Researcher: The surface in question lies on a bacterial HicB family antitoxin from a type II toxin-antitoxin system, where beta strands and a short loop adjoin a glutamate-rich helix.

The target sequence is MDYVAKVSREGSQWLVEFPDCPGCATYGNSKAEAQAMAKEALDLWLESELAHGAVPPRPAYDSAKGWRITVEITLAMAIQLRWLREDRNLTQGQLAKMAGVSQQQIAKLERPGGNPTVKTLDAVGKALGMRFTGMFQAA

The starting minibinder, 83 residues long, is MSSEESQKELIEETEYLRRELNSKVNVKESKIELLRLASKIEDKEDLELVIRMFKEYLDRITDEDLRKFALNQVPVRERRLKR

Predicted complex (target, then binder):
Amino acid sequence: MDYVAKVSREGSQWLVEFPDCPGCATYGNSKAEAQAMAKEALDLWLESELAHGAVPPRPAYDSAKGWRITVEITLAMAIQLRWLREDRNLTQGQLAKMAGVSQQQIAKLERPGGNPTVKTLDAVGKALGMRFTGMFQAA
Amino acid sequence: MSSEESQKELIEETEYLRRELNSKVNVKESKIELLRLASKIEDKEDLELVIRMFKEYLDRITDEDLRKFALNQVPVRERRLKR
């Protein structure tokens, strides 16, 4: 799950903004530093949205000149499950009943830093009419 | 929320964050609060207020990672408001 960063240069400085995430911005004194700072800022910003009960914005901004910044995998999964559940107007309890898991398991899946089993993800995905496909890929 | 009430909330959150950065550090929570504060900056007056309050504290932040993160928020906000 990626958000596209809008990037600007001023001399040796790289300014990075996320148009989909108001207030999520940073800079660096090199490209590598700016990319690292952008990754940290994006993950923290999205985690803050979840922590304050907001539904994180979907990635909509796209630009060939922008940087694709990948969300941390456990946070990305929590956000995607929150989106899918909200789109179906389901409570956590309703989704848990449909998936054959506890409500506490759904709550843990929707929090940052969760470590769900693949079986739990498969069961929840099926309950949502979705298929979870996890594959290893070269970095 | 009224503009006056919004600015009062901004001042209170900035003061709270100043105290947290000075007294004890959960670095992750402090970074999250910095992003929340930054997201509430709507105009040049709010930005100038937050920058002034933070400049008094930047030298007092002992955690280097948190200090660098906080410093990164100021230049980006100044750039956005010049547009």

Modeller: Every structure and change in binding here is computed, not measured. Each variant is compared with the parent, the best design up to that point.

Researcher: Is the variant with Arg80 to Glu, in the binder's helix 4, predicted to bind more strongly?

Modeller: Yes, it appears to, and it becomes the parent. The starting design has no reliable placement on the target, so there are no old contacts to compare. Glu80 lies near target Glu17, and like charges repel, so this contact does not explain the gain.

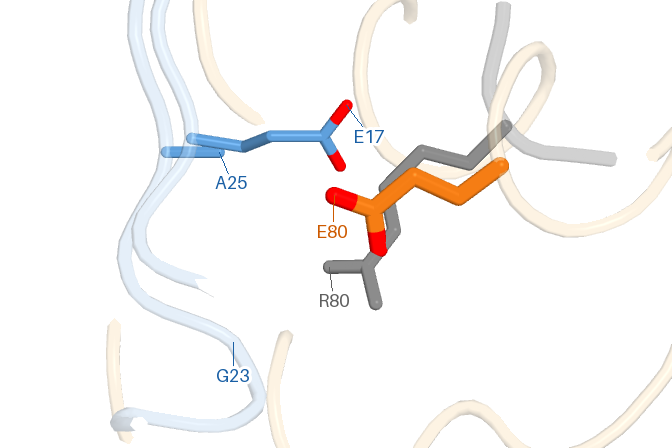
Arg80 to Glu, with the old side chain gray, the new one orange, and target Glu17, Gly23 and Ala25 blue. Here and below, any dashes link polar atoms that lie close in one sampled model; the description keeps to bonds found in a majority of the models.

Researcher: Does Leu35 to Asn, in helix 2, make a stronger or a weaker predicted binder?

Modeller: Neither, so Leu35 stays. Leucine rests against target Leu44 and Trp45, which the polar asparagine only grazes. Binder Lys28 and Ile32 also leave Leu44, while binder Ser39 meets target Gly23, perhaps compensating.

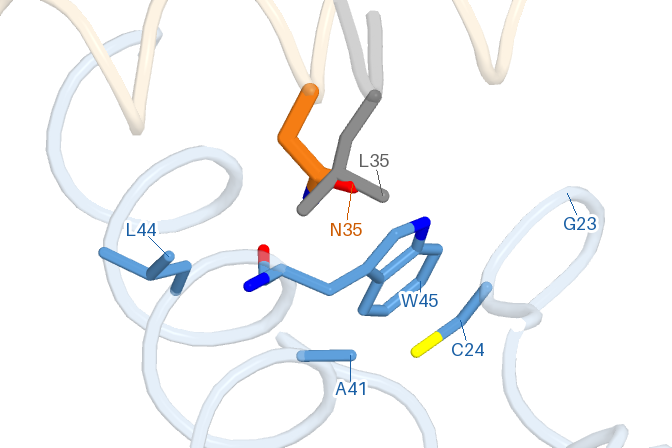
Leu35 to Asn, beside target Gly23, Leu44 and Trp45.

Researcher: Is Arg77 to Lys, in helix 4, expected to help, hurt or be neutral?

Modeller: Neutral, and the parent stands. Arginine touches target Gly23, whereas lysine finds no lasting partner. Binder Lys68 gains target Met37, but binder Lys28 and Ile32 lose target Leu44, and binder Leu35 loses target Trp45. Keeping a long, positive side chain may make the swap tolerable.

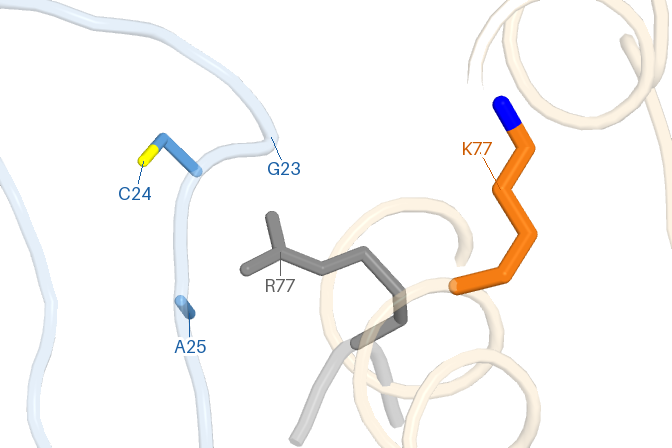
Arg77 to Lys, with target Gly23, Cys24 and Ala25.

Researcher: Is Arg79 to Val, also in helix 4, a gain, a loss or neutral?

Modeller: A predicted gain, and it is carried forward. Both side chains lie against target Glu10 and Leu15, but valine gives up the salt bridge to Glu10. An exposed ion pair may be worth little when it means holding a flexible arginine still.

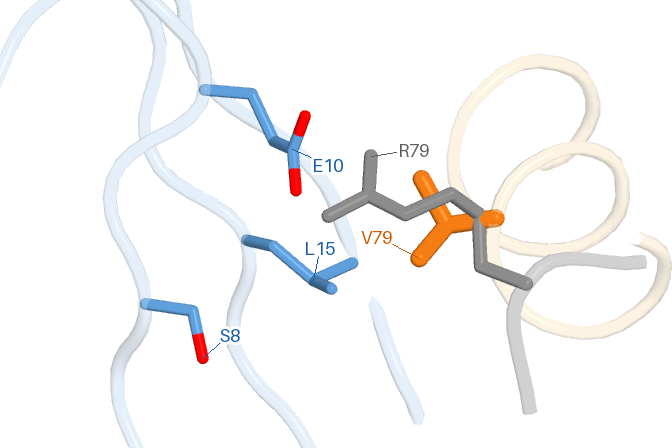
Arg79 to Val, near target Ser8, Glu10 and Leu15.

Researcher: After Arg36 to Tyr, in helix 2, how well does the design bind?

Modeller: Less well than before, by the prediction, so the swap is dropped. Tyrosine keeps arginine's packing against target His52 but not its hydrogen bonds to target Ser48 and His52. Binder Lys28 and Ile32 also part from target Leu44, and binder Asn72 loses its hydrogen bond to the target's Tyr27 backbone. Any of these losses could contribute.

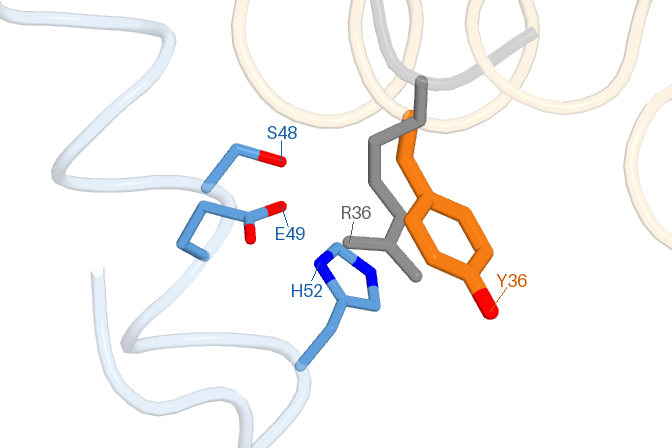
Arg36 to Tyr, beside target Ser48, Glu49 and His52.

Researcher: Is the Pro75 to Phe variant, changed in helix 4, predicted to bind more strongly?

Modeller: Yes, and it is the new parent. Proline touches target Tyr27, while phenylalanine reaches target Gln13 as well. Binder Asn72 shifts its hydrogen bond from Tyr27's backbone to its side chain, binder Arg77 meets target Gly23, and binder Val79 leaves target Leu15. The ring probably covers the strands better, and removing proline may steady the helix.

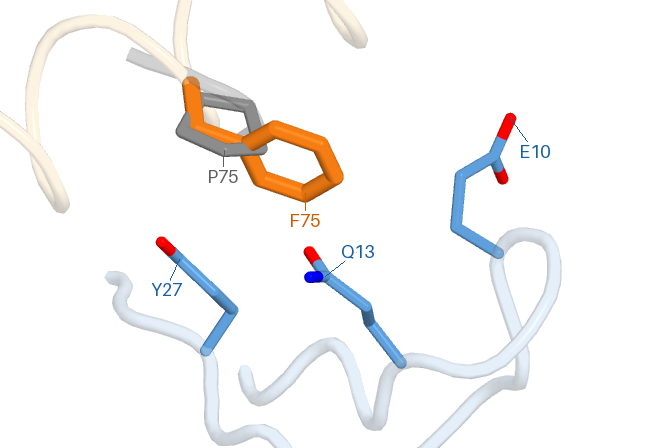
Pro75 to Phe, with target Glu10, Gln13 and Tyr27.

Researcher: Which describes Val79 to Ile, stronger than the parent or weaker?

Modeller: Neither; predicted binding is equivalent, and valine remains. The larger isoleucine keeps the contact with target Glu10 and extends to target Leu15, but that extra packing seems to add little.

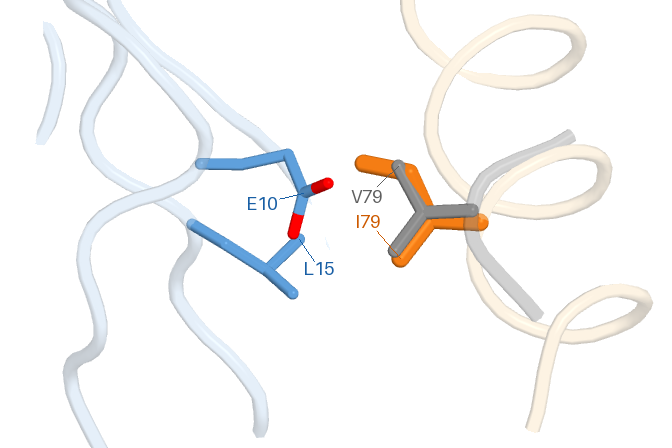
Val79 to Ile, next to target Glu10 and Leu15.

Researcher: On this parent, does Arg36 to Tyr help, hurt or change nothing?

Modeller: It is predicted to help, and is kept. Tyrosine again lies against target His52 without arginine's hydrogen bond, but now binder Glu33 bonds to that histidine. Binder Lys40 gains a salt bridge to target Glu49, and binder Ser39 settles on target Gly23. In helix 4, Asn72 loses its bond to target Tyr27's side chain, and Val76 and Arg77 stop packing against target Leu15 and Gly23 respectively. Only Phe75 separates this parent from the one where the swap hurt, so it may alter how the whole binder sits.

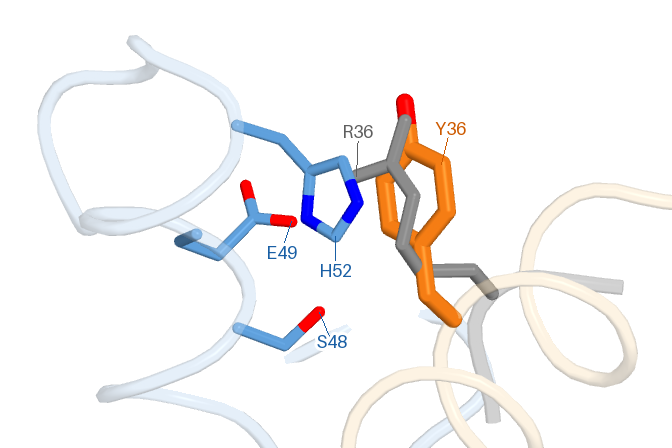
Arg36 to Tyr, with target Ser48, Glu49 and His52.

Researcher: How would you label Asp63 to His, in a binder loop: gain, loss or neutral?

Modeller: A large predicted loss, so Asp63 stays. Neither residue holds a contact with the target, and binder Ser39 leaving target Gly23 hardly explains so much. Aspartate might support the loop leading into helix 4.

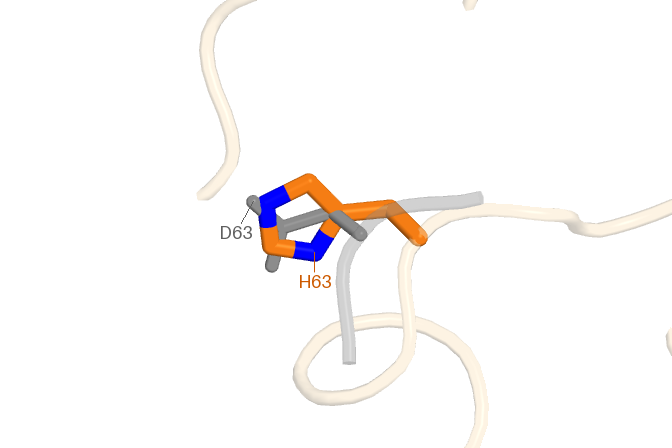
Asp63 to His, with no target residue close enough to draw.

Researcher: How well does the design bind after Val79 to Lys?

Modeller: It is expected to do about as well as before, and the parent is unchanged. Packing against target Glu10 becomes a salt bridge with it. Since lysine matches valine, positive charge alone was probably not arginine's drawback here.

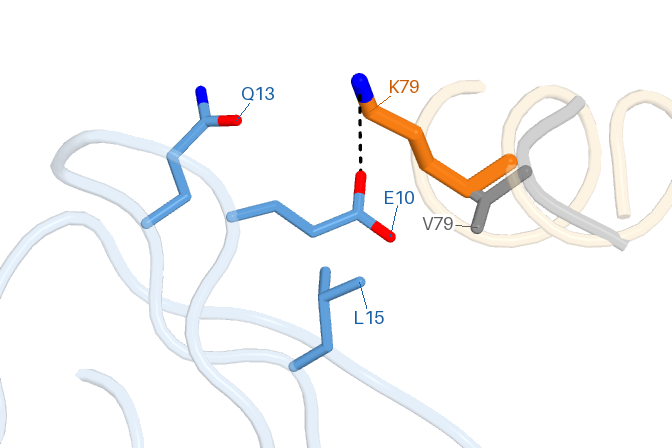
Val79 to Lys, near target Glu10, Gln13 and Leu15.

Researcher: Is Arg77 to His predicted to strengthen binding?

Modeller: No, it appears to weaken it, and is set aside. In this parent arginine donates a hydrogen bond to the target's Gly23 backbone, while the shorter, mostly uncharged histidine makes no stable contact. Binder Ser39, Lys40 and Val76 lose target Gly23, Glu49 and Tyr27 respectively. Binder Phe75 picks up target Glu10, but binder Glu80 approaches target Glu17, a likely repulsion.

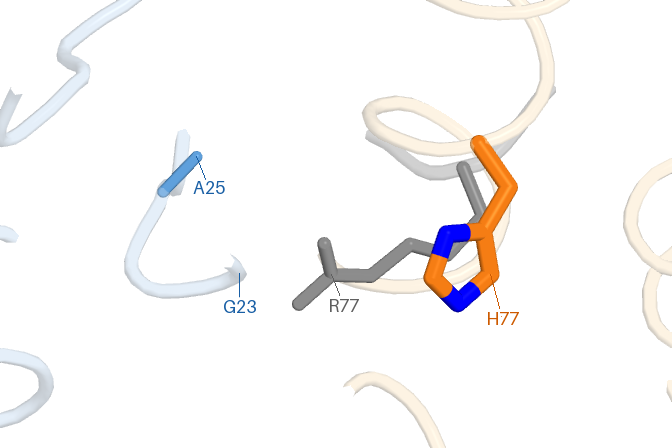
Arg77 to His, with target Gly23 and Ala25.

Researcher: Is the variant with Ser39 to Tyr, in helix 2, stronger or weaker?

Modeller: Far weaker, as modelled, so serine is retained. Serine sits against target Gly23, whereas tyrosine lies on target Trp45. Binder Glu33 loses its hydrogen bond to target His52, binder Lys40 its salt bridge to target Glu49, and binder Val76 its contact with target Tyr27. The bulky ring may wedge the surfaces apart.

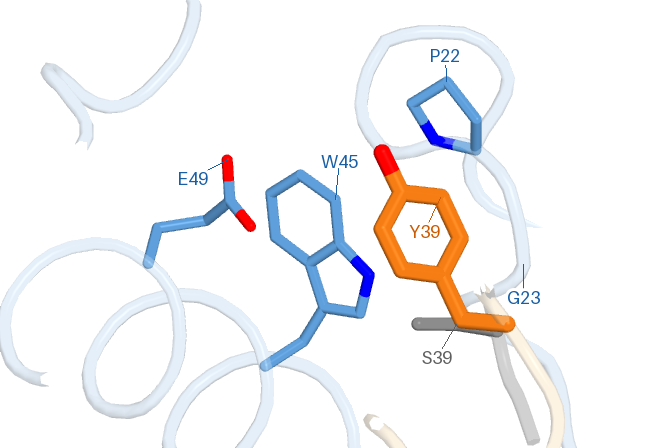
Ser39 to Tyr, among target Pro22, Gly23, Trp45 and Glu49.

Researcher: Rate Val76 to Ala, in helix 4: helpful, harmful or neutral?

Modeller: Very harmful to predicted binding, and it is not kept. Valine spans target Ala25, Thr26 and Tyr27, but alanine reaches only Ala25, probably leaving a hollow. Binder Ser39, Lys40 and Asn72 lose their links to target Gly23, Glu49 and Thr26 respectively, and binder Arg83 nears the similarly charged target Lys6.

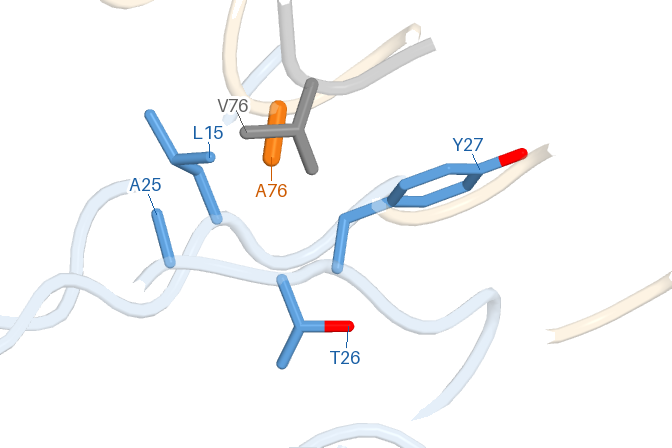
Val76 to Ala, beside target Leu15, Ala25, Thr26 and Tyr27.

Researcher: Gain, loss or neutral for Phe69 to Leu, in the same helix?

Modeller: A large computed loss, so the parent stands. Phenylalanine rests on target Leu44, and with leucine the binder can no longer be placed with confidence. Both are hydrophobic, which suggests that the ring's size or flat shape matters.

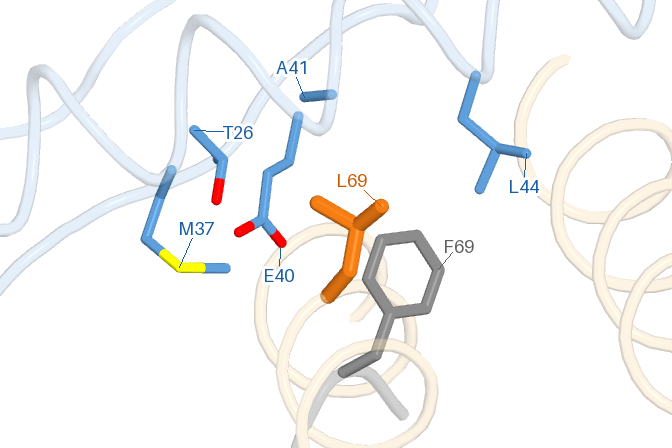
Phe69 to Leu, with target Met37, Glu40, Ala41 and Leu44.

Researcher: After Arg77 to Ile, how well is the design expected to bind?

Modeller: Much less well, and arginine stays. Isoleucine's side chain cannot hydrogen-bond to the target's Gly23 backbone and finds no other steady contact. Binder Glu33, Ser39 and Lys40 lose target His52, Gly23 and Glu49 respectively, and binder Glu80 again nears target Glu17. With lysine tolerated earlier despite lacking a contact, length and positive charge may matter more than the bond itself.

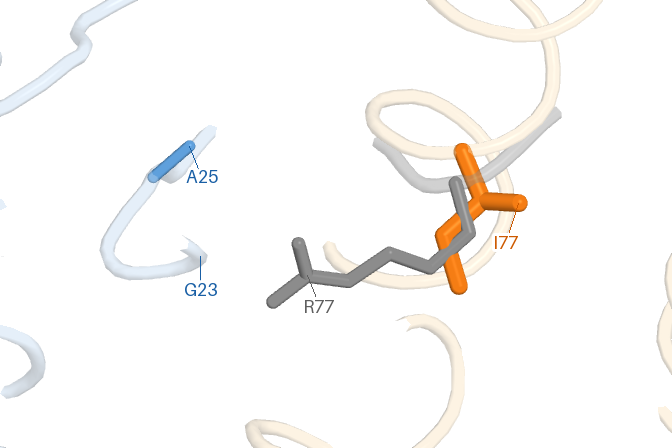
Arg77 to Ile, near target Gly23 and Ala25.

Researcher: Is the Val76 to Asn variant predicted to bind more tightly?

Modeller: No, more weakly, and it is dropped. Asparagine keeps target Ala25 and Thr26 but not Tyr27. Binder Ala38 replaces Ser39 against target Gly23, and binder Asn72 and Phe75 gain packing on target Thr26 and Leu15 respectively, but binder Lys40 loses target Glu49. Burying a polar amide probably carries a cost that valine avoids.

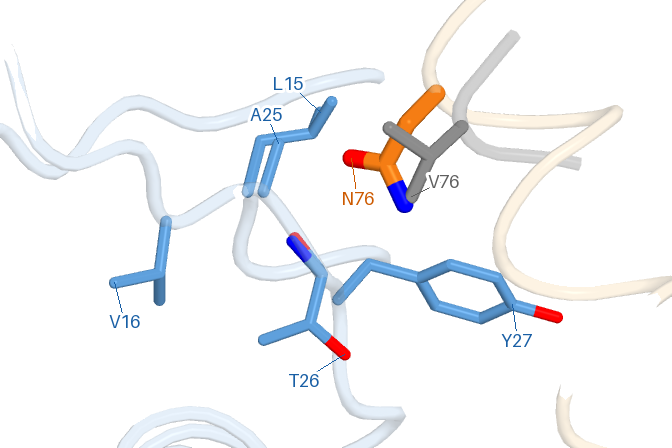
Val76 to Asn, with target Leu15, Ala25, Thr26 and Tyr27.

Researcher: Does Val76 to Tyr give a stronger binder or a weaker one?

Modeller: A much weaker one in the prediction, so valine remains. Tyrosine touches target Ala25 and Thr26 and adds a hydrogen bond to target Glu17, but misses Tyr27. Binder Asn72 loses its hydrogen bonds to target Thr26 and the Tyr27 backbone, suggesting that the ring crowds the helix away from the strand.

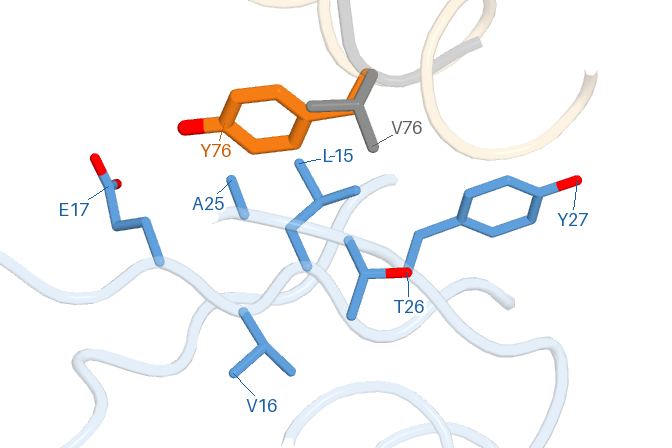
Val76 to Tyr, beside target Glu17, Ala25, Thr26 and Tyr27.

Researcher: Does Ala38 to Leu, in helix 2, help, hurt or make no difference?

Modeller: It helps predicted binding and is kept. Neither residue touches the target consistently, and binder Val76 loses target Tyr27, so the contacts do not explain the gain. Leucine might improve packing within the binder.

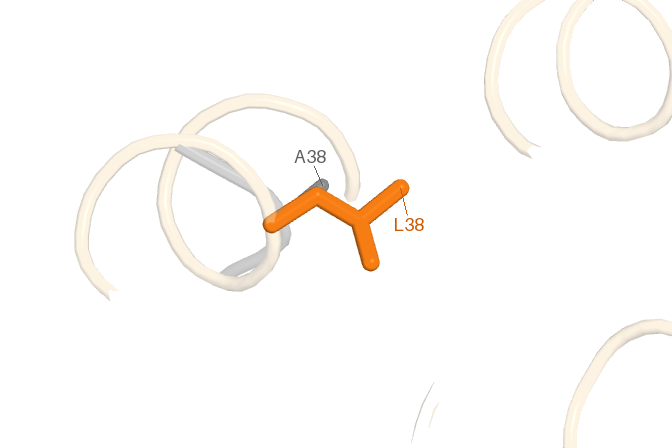
Ala38 to Leu, with no target residue near enough to show.

Researcher: Which design is best overall?

Modeller: The one combining Arg36 to Tyr, Ala38 to Leu, Pro75 to Phe, Arg79 to Val and Arg80 to Glu. It is predicted to bind far better than the start, with a confidently modelled interface.

Its sequence is MSSEESQKELIEETEYLRRELNSKVNVKESKIELLYLLSKIEDKEDLELVIRMFKEYLDRITDEDLRKFALNQVFVREVELKR

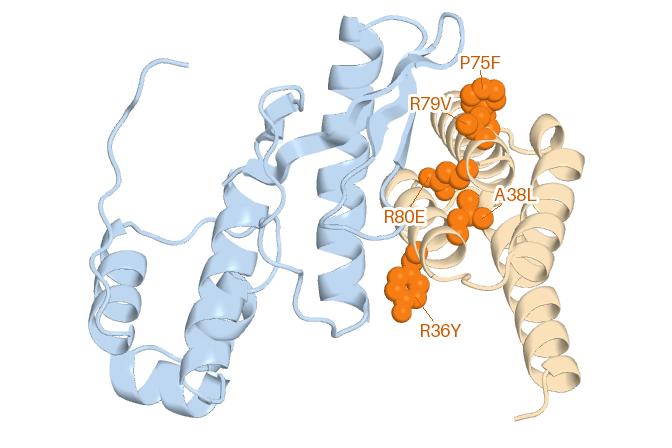
The final complex, with the target pale blue, the binder pale orange, and side chains that differ from the start as orange spheres.

Researcher: What does this target want from a binder?

Modeller: The predictions favor hydrophobic packing bordered by polar partners. In binder helix 2, Ile32 and Leu35 cover the patch around target Leu44, although position 35 tolerates asparagine. Binder Lys28, Lys31 and Lys40 pair with target Glu47, Glu40 and Glu49 respectively. Binder Glu33 and Tyr36 meet target His52, with the tyrosine favored only once Phe75 is present, and the small binder Ser39 fits against target Gly23.

In helix 4, they favor aromatic rings at 69, against target Glu40 and Leu44, and at 75, against target Gln13 and Tyr27. Position 76 seems to need valine's size and nonpolar character, and 77 a long, positive side chain. Binder Asn72, Gln73 and Arg77 hydrogen-bond to the target backbone at Tyr27, Ala25 and Gly23 respectively. Position 79 accepts valine, isoleucine or lysine.

The predictions also favor binder Leu38, Asp63 and Glu80, for reasons the contacts leave open. The binder changes to avoid are a bulky ring at 39, leucine at 69, histidine or isoleucine at 77, and a smaller, polar or much larger side chain at 76.